The target is a hemerythrin-like domain-containing protein from an unclassified Motiliproteus.

Target sequence: MRPLKLTPLLQLNIRVIDDQHQQLIDMINQTQDILNHQEDPVALVQILNQLRELTILHFTTEELLMKKYAYPDLKNHKSQHDISAQKTFDFDGAALMDDPSAAHSLLSLLRSWLLTHISEDAEMAKFLREKGAE

Starting minibinder: MTAEEIIEELERRSGDNRLILSLADAVRKADLGEEAIESFREQRERFKKMSGGSSDYESVFDDLEDAIEILEEIL

Modelled complex:
Amino acid sequence: MRPLKLTPLLQLNIRVIDDQHQQLIDMINQTQDILNHQEDPVALVQILNQLRELTILHFTTEELLMKKYAYPDLKNHKSQHDISAQKTFDFDGAALMDDPSAAHSLLSLLRSWLLTHISEDAEMAKFLREKGAE
Amino acid sequence: MTAEEIIEELERRSGDNRLILSLADAVRKADLGEEAIESFREQRERFKKMSGGSSDYESVFDDLEDAIEILEEIL
């Protein structure tokens, strides 16, 4: 599979948000590389921990921006963040060391995080840009 | 202290620590202000509660608190 890139379709054109989405894309590409080369599963555990850290940082960043610019649907968007964060914390990291299928499950988690979250961000990002966010 | 000076100081103290640099970028480049530091603490506690307080995630929350403390000292 070719490396995933932050294409114009995925860009929301708010620098801090796009930079953080790029970090997720890097994790997807790293996970795919580990699967292709059958590398040490410890690297997958490190990626899971990085995803959990990014989830907290990124959702907090977006919620602060939504508050700063008075985004009307903040409450609903924050609820979607809680759902995504729960999935990330519920992932069984111990399985990465013991179950060969767990690496594919981590890749699915990362891809699901990207596709659902960026899709949910589009209306928010449009509002923020119209209010002057860059 | 200018945004450039803050970023340079964080790089000096943290090296290539991605979490600290991303947090600084969120605060300074998004123009979130010093209020953001307290909000990151509040959100850290919210997400820690969602994790059920499990020690399996302790390093994630400790790393975030360390990053917040460094940024707070600089601002």

All the structures and binding changes we discuss are computed, and none has been confirmed by measurement.

## Mutant 1: L23I/E35R/R46G

Our first baseline is the starting binder. Its L23 rests against target L57, E35 pairs with target K67, and R46 forms salt bridges to target E63 and D82, close to K78.

The binder bearing L23I/E35R/R46G is predicted to stick far worse than the baseline, and cannot be placed reliably on the target. Reversing one charge and deleting another plausibly breaks those salt bridges, though we cannot single out a swap.

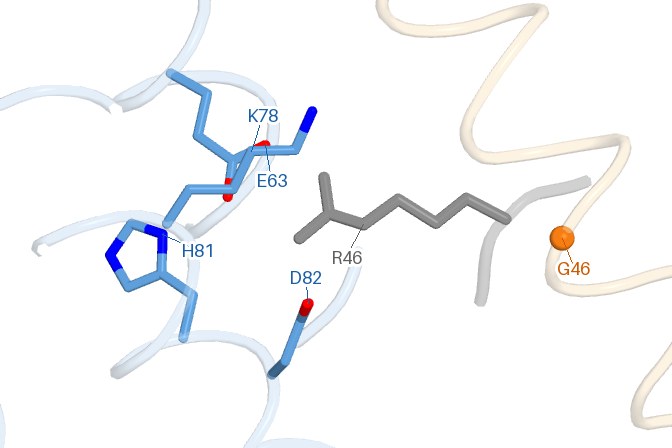
R46G laid onto the earlier pose near target E63, K78 and D82, with the old side chain gray, the new one orange and target residues blue. Here and below, any dashes link polar atoms that lie close in one sampled model; the description keeps to bonds found in a majority of the models.

## Mutant 2: L19V/D31E/F61I

Binder L19 grazes target E53 and L57, D31 holds target K68 by a salt bridge and a backbone hydrogen bond, and F61 lies against target I56 and F89.

Our predicted verdict on this variant is an impaired binder. Its position is uncertain, so contacts cannot tell us why. Valine and isoleucine branch near the backbone and may suit these helical sites less well.

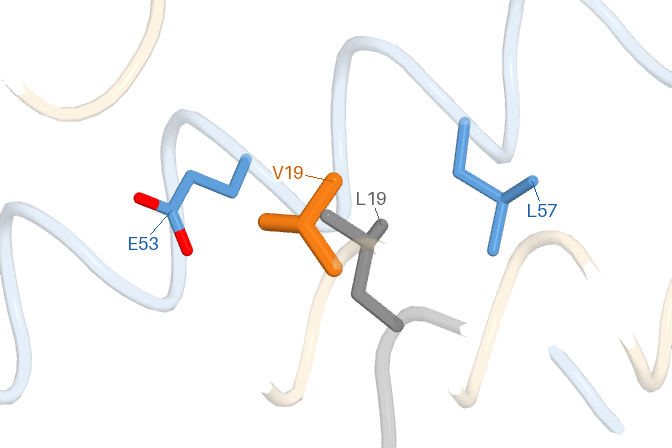
L19V near target E53 and L57.

## Mutant 3: R46Y/M50K

Here we change binder R46, the partner of target E63 and D82, along with M50, which lies across target D82, A85 and Q86.

For R46Y/M50K, the model expects binding to fall, and offers no dependable pose. Tyrosine cannot form arginine's salt bridges, and both mutants that replace R46 have now lost ground, although neither changes it alone.

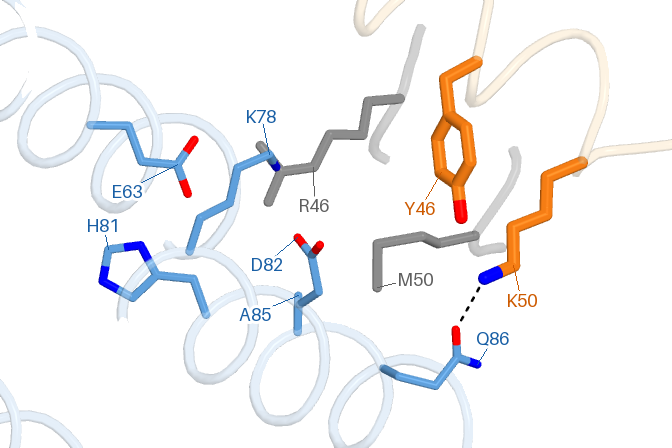
R46Y/M50K with target E63, K78, D82, A85 and Q86.

## Mutant 4: M50N/Y57E/V60W

Besides M50, on target D82, A85 and Q86, we change binder Y57, which touches target R52 and F89 and hydrogen-bonds to the F89 backbone. Binder V60 meets target R52 and E53.

M50N/Y57E/V60W comes out as a worse binder in the prediction. No trustworthy arrangement emerges, but trading methionine and an aromatic ring for polar groups could cost nonpolar contact.

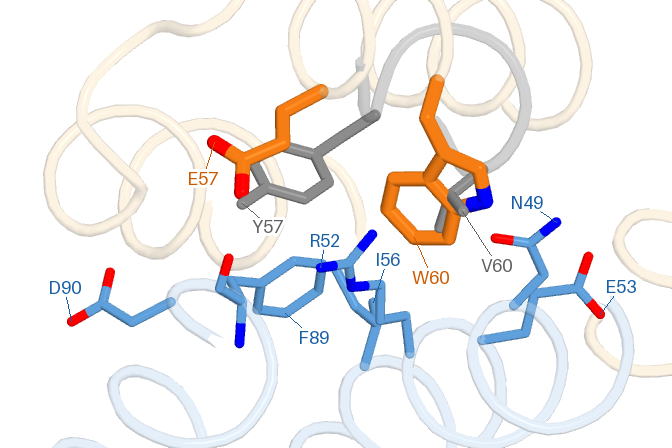
Y57E and V60W with target R52, E53, I56 and F89.

## Mutant 5: D25N/Y57F

Binder D25 sits near a like charge, target D19. Binder Y57 has its ring against target R52 and F89, plus that hydrogen bond.

The binder bearing D25N/Y57F is expected to stick about as well as the baseline. N25 just brushes target V16, while F57 keeps the ring contacts and loses the hydrogen bond. The hydroxyl may be dispensable, or relieving the repulsion may offset its loss.

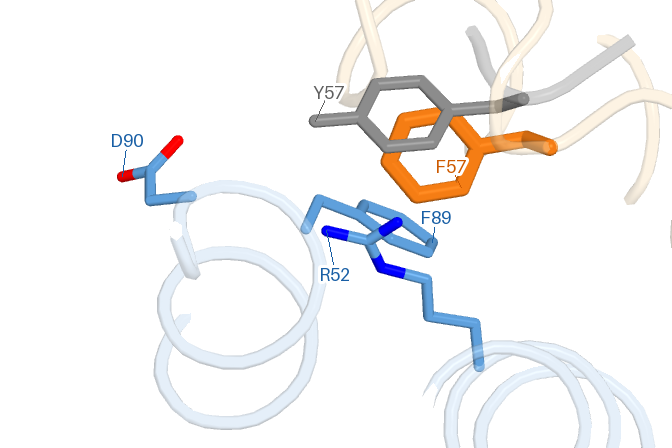
Y57F beside target R52, F89 and D90.

## Mutant 6: M50Y/F61L

Binder M50 covers target D82, A85 and Q86, and F61 touches target I56 and F89.

The computed verdict here is an equivalent binder. Y50 covers the same patch and adds a hydrogen bond to target D82, while L61 makes no lasting contact. Binder D25 also leaves the vicinity of target D19. Either gains and losses cancel, or F61 contributes little.

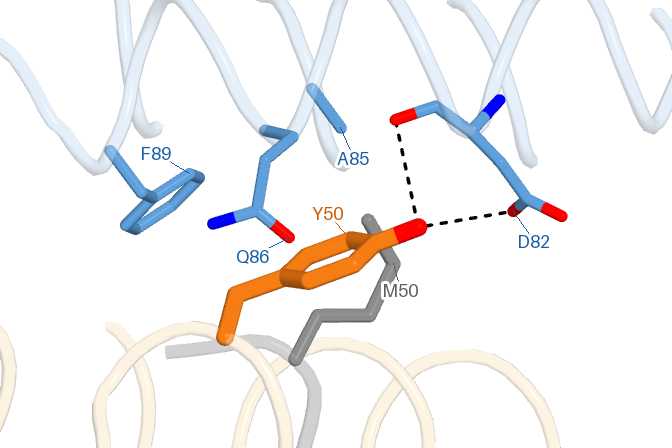
M50Y with target D82, A85, Q86 and F89.

## Mutant 7: L32Y/F40Y

Binder L32 leans on target L64, and F40 nestles among target L57, T60 and L64.

For L32Y/F40Y, the model expects binding to drop, and cannot settle on a pose. Both swaps bring a hydroxyl to a largely greasy surface, where it may lose water without finding a partner. The extra bulk at position 32 could also matter.

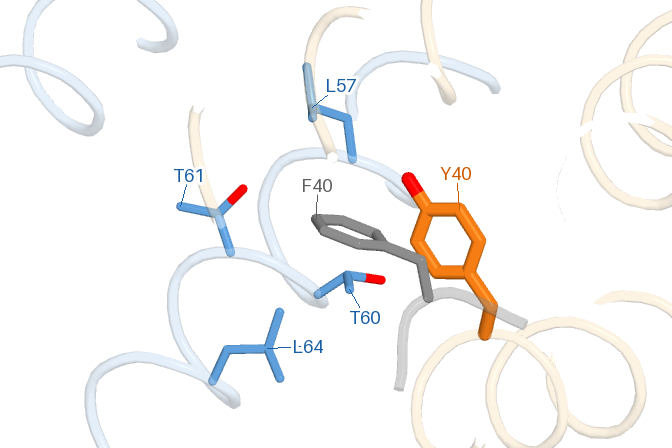
F40Y among target L57, T60, T61 and L64.

## Mutant 8: R18L/F61S

Binder R18 hydrogen-bonds to target Q23, and F61 again starts against target I56 and F89.

R18L/F61S gives a worse binder by prediction, with no reliable placement. Leucine cannot make arginine's hydrogen bond, and tiny serine might leave a gap in the binder's own packing. Either could be responsible.

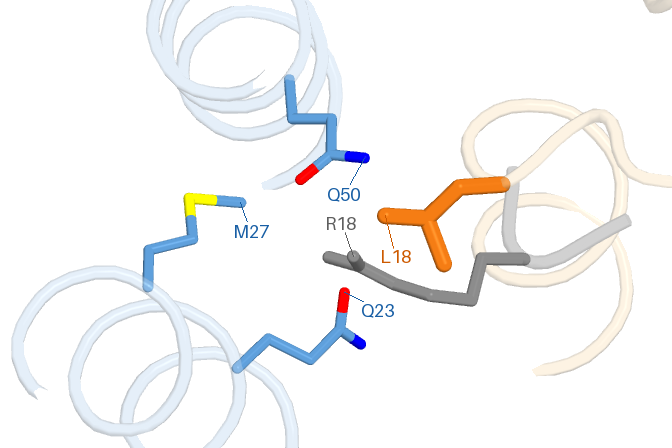
R18L near target Q23, M27 and Q50.

## Mutant 9: A26F/F61N

Binder A26 hardly reaches target V16, Q20 and T61. Its swap comes with another replacement of F61, the neighbor of target I56 and F89.

The binder bearing A26F/F61N is predicted to stick about as well as the baseline. F26 reaches target V16 and L65, N61 has no persistent partner, and the binder shifts. Its L19 gains target Q20, Q23 and L54, while A30 loses its hydrogen bond to target K68 and L32 leaves target L64. This looks like an even trade.

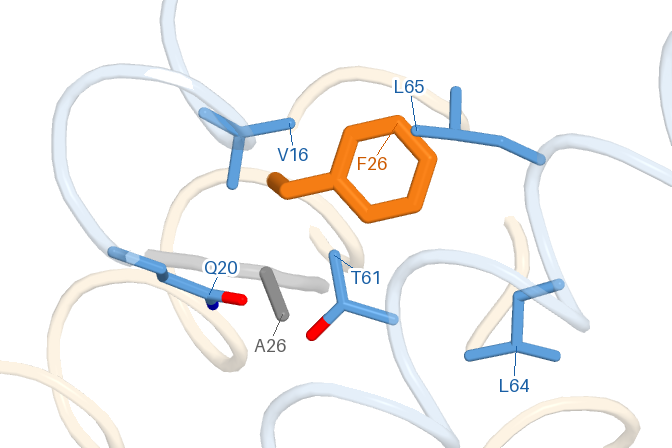
A26F with target V16, Q20, T61, L64 and L65.

## Mutant 10: V60W/D63S

Binder V60 touches target R52 and E53, and binder D63 sits close to the like charge of E53.

Our predicted verdict is again an equivalent binder. W60 spreads over target N49, R52 and I56, and S63 makes no stable contact. Tryptophan can apparently fit here, which points toward the other swaps in mutant 4, but the added surface and removed charge bring no net benefit.

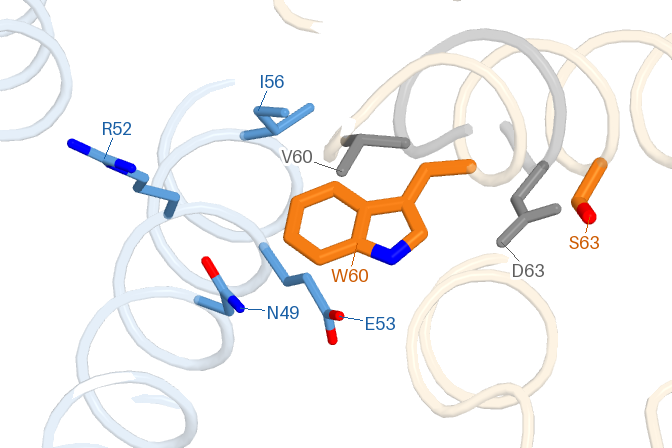
V60W/D63S near target N49, R52, E53 and I56, with the old binder laid onto the new pose.

## Mutant 11: A26I/D63N

We return to binder A26, just within reach of target V16, Q20 and T61, and to D63, beside the acidic target E53.

For A26I/D63N, the model expects binding to rise, so this becomes the baseline. I26 now presses against target L57 and T61, and N63 shows no consistent contact. Isoleucine probably fills space that alanine leaves empty. Removing the repulsion may help too, although it yields no gain in mutant 10.

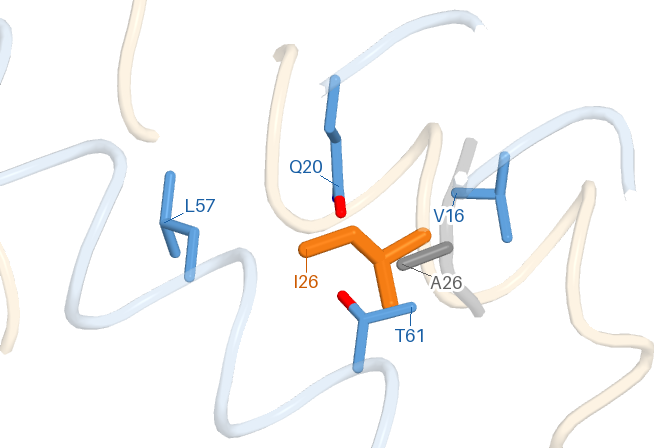
A26I with target V16, Q20, L57 and T61.

## Mutant 12: A30N/D31S/S39N

In the binder's loop, A30 touches target L65, both A30 and D31 make backbone hydrogen bonds with target K68, and D31 adds a salt bridge to it. Binder S39 rests on target L64.

A30N/D31S/S39N is computed to be a worse binder. N30 keeps its hydrogen bond but loses L65, S31 lets go of K68, and N39 stays on L64. The loop's looser grip is a likely cause, despite a new hydrogen bond from binder N63 to target E53.

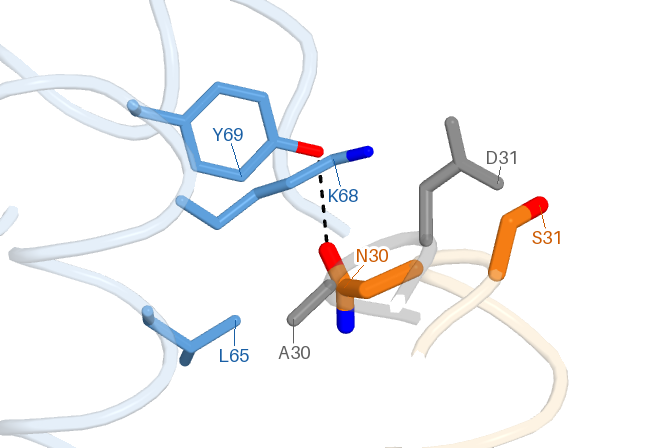
A30N/D31S near target L65, K68 and Y69, with the old binder laid onto the new pose.

## Mutant 13: S22G/Q43Y/F61Y

In the current baseline, binder S22 skims target L57, Q43 touches target T60 and hydrogen-bonds to target E63, and F61 meets target I56 and F89.

The binder bearing S22G/Q43Y/F61Y is predicted to stick better than the baseline, and we keep all three swaps. G22 still skims L57, Y61 loses regular contact, and Y43 takes over I56 and F89. Elsewhere, binder L19 moves from target L57 to I56, K29 gains target R15 and L32 gains target L65, while L23 leaves L57 and I26 leaves T61.

A ring at position 43 may cover the hydrophobic patch well, but with so much rearranged it cannot take sole credit.

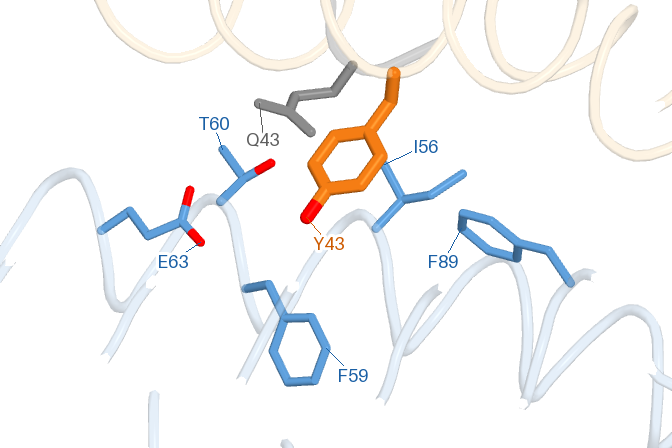
Q43Y with target I56, T60, E63 and F89, with the old binder laid onto the new pose.

## Mutant 14: M50K

Binder M50 now lies against target F89, and we change it alone.

The predicted verdict is an improved binder, and M50K joins the baseline. K50 forms a salt bridge with target D90, suggesting that a long, positive side chain suits this acidic edge. The same swap appears in mutant 3, where the accompanying R46Y or the different surroundings may have masked its value.

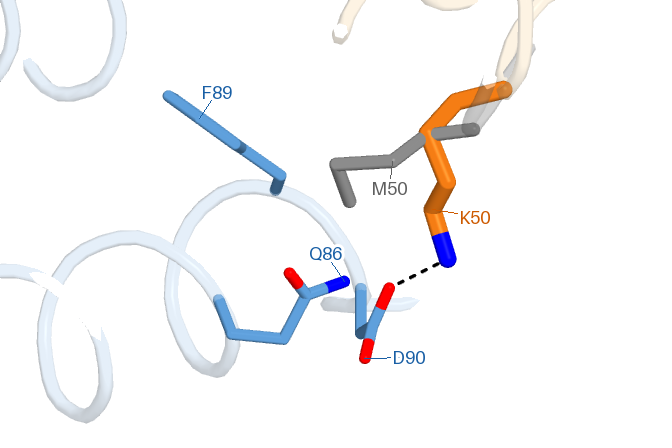
M50K beside target Q86, F89 and D90.

## Mutant 15: L19R/N63S

Binder L19 sits against target E53 and I56, and N63 now hydrogen-bonds to E53.

For L19R/N63S, the model expects binding to fall steeply, and finds no convincing pose. Arginine might seem a natural partner for E53, but it may be too long and polar beside I56. Serine may also be too short to keep the hydrogen bond.

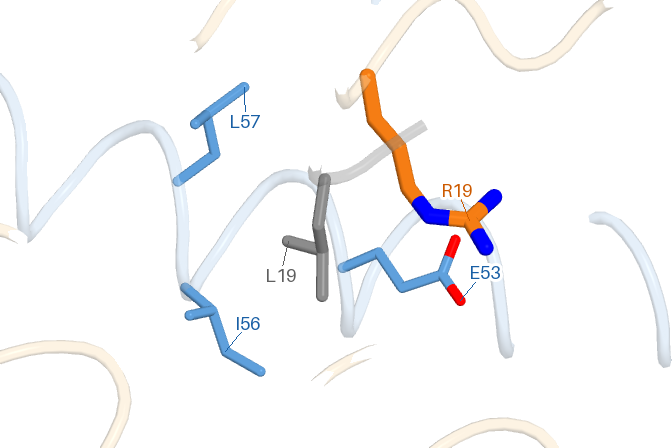
L19R laid onto the earlier pose near target E53, I56 and L57.

## Mutant 16: L19H

This time only binder L19 changes, at its contact with target E53 and I56.

L19H makes a far worse binder in the prediction, again without a dependable placement. Here one swap is enough, so position 19 matters. The site probably favors leucine's shape and nonpolar character over a flat, polar ring.

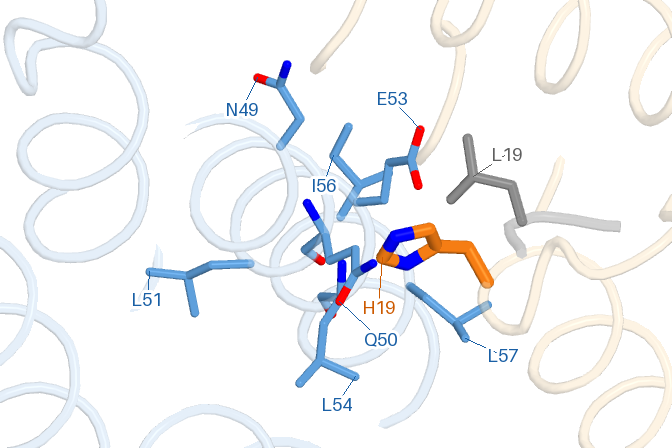
L19H laid onto the earlier pose near target E53, L54, I56 and L57.

## Mutant 17: L23Q/K29V/S39A

Binder L23 only grazes target L57. K29 lies along target R15 and V16 and forms a salt bridge with target D19, while S39 touches and hydrogen-bonds to target T60.

The binder bearing L23Q/K29V/S39A is expected to stick far worse than the baseline. It adopts a different pose, with Q23 against target L9 and hydrogen-bonded to the backbone of target P8 and Q11. V29 and A39 find no lasting partners. Losing polar anchors, or putting glutamine at a formerly nonpolar position, may undermine the previous arrangement.

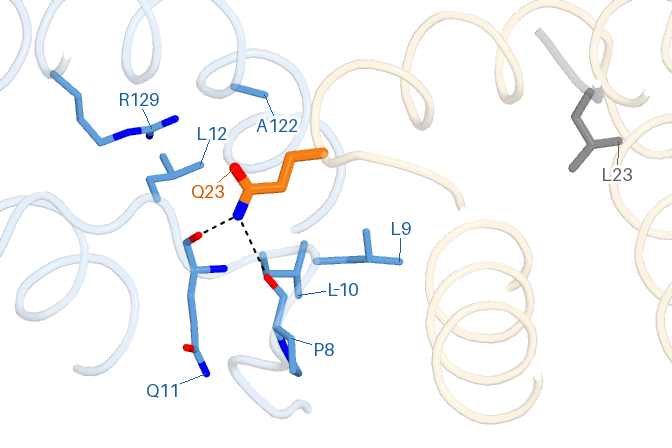
L23Q near target P8, L9 and Q11, with the old binder laid onto the new pose.

## Mutant 18: K29V/F47Y

Again we replace binder K29, with its contacts to target R15, V16 and D19. Binder F47 sits on target I56 and F89.

The computed verdict is an improved binder, and both swaps enter the baseline. V29 fits against target V16 and L65 and makes a backbone hydrogen bond to target K68. Y47 keeps I56 and trades F89 for target R52. Binder E35 regains its salt bridge to target K67, R18 moves from target Q50 to L54, D25 escapes target D19, and L32 leaves target L64.

Valine plausibly suits that nonpolar patch, though neither swap is isolated. The failure of mutant 17 therefore seems to depend on L23Q or S39A.

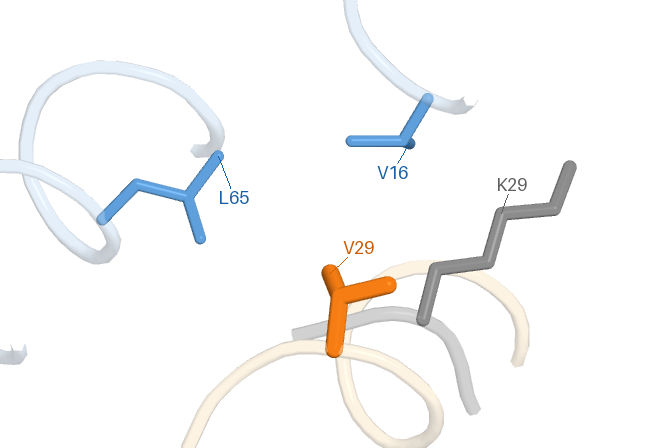
K29V with target V16 and L65, with the old binder laid onto the new pose.

## Mutant 19: L19Y/V60N

Binder L19 contacts target E53 and I56, and V60 contacts target N49, R52 and E53.

For L19Y/V60N, the model expects binding to decline. Y19 keeps both partners, but N60 loses R52. Binder I26 leaves target L57, V29 leaves target L65, and D56 loses its hydrogen bond to the backbone of target G93. Binder R18 gains target E53, and R46 and Y57 pick up contacts with target F89, apparently without compensating. The bulkier tyrosine or the more polar asparagine may disturb the overall fit.

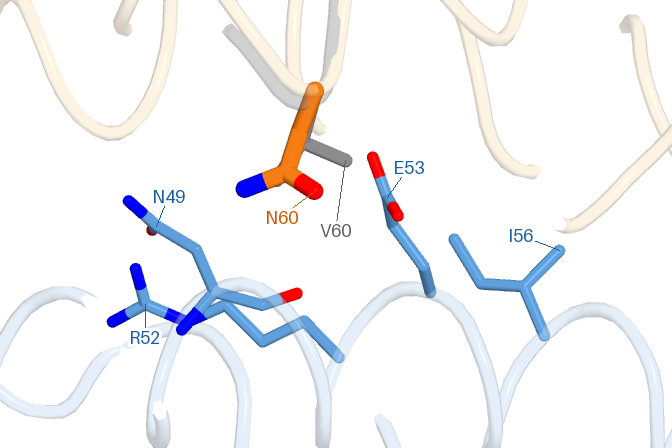
V60N with target N49, R52, E53 and I56.

## What this target asks of a binder

The best design is mutant 18, which carries S22G/A26I/K29V/Q43Y/F47Y/M50K/F61Y/D63N and is predicted to bind far better than the start, with a confidently modelled interface.

Final sequence: MTAEEIIEELERRSGDNRLILGLADIVRVADLGEEAIESFREYRERYKKKSGGSSDYESVYDNLEDAIEILEEIL

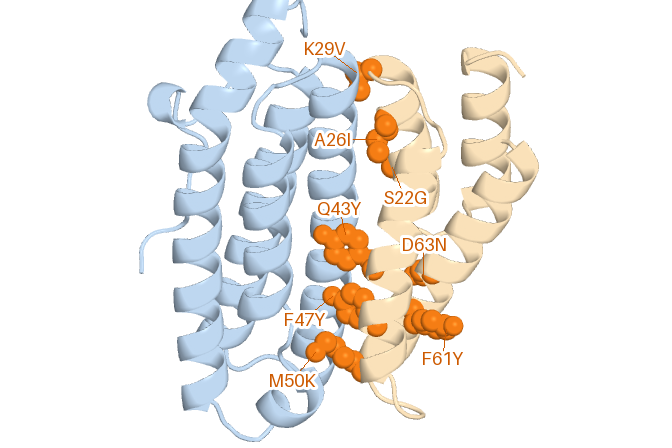
The final complex, with the target pale blue, the binder pale orange and side chains that differ from the start as orange spheres.

The predictions favor nonpolar cover along the target helix running from R52 to L65. Target I56 is the hub, surrounded by binder L19, F40, Y43, Y47 and L64. Leucine at binder position 19 has the clearest support, since every mutant replacing it fares worse. Medium, branched side chains suit binder positions 26 and 29, with isoleucine against target L57, T61 and L64, and valine against target V16 and L65. Aromatic rings at binder positions 47 and 57 lie against target R52, as does V60.

Around that center, the predictions favor matched polar partners: binder E35 with target K67, E42 with K78, D56 with R52, S39 with T60, and a neutral N63 with E53. Lysine at binder position 50 helps on its own, although its salt bridge to target D90 is not among the final design's contacts. Binder position 61 seems comparatively permissive.

The predictions argue against polar or bulky replacements for binder L19. More tentatively, because these swaps come in groups, they discourage hydroxyl-bearing rings at binder positions 32 and 40, and removing the charges and hydrogen bonds that hold the edges of the interface.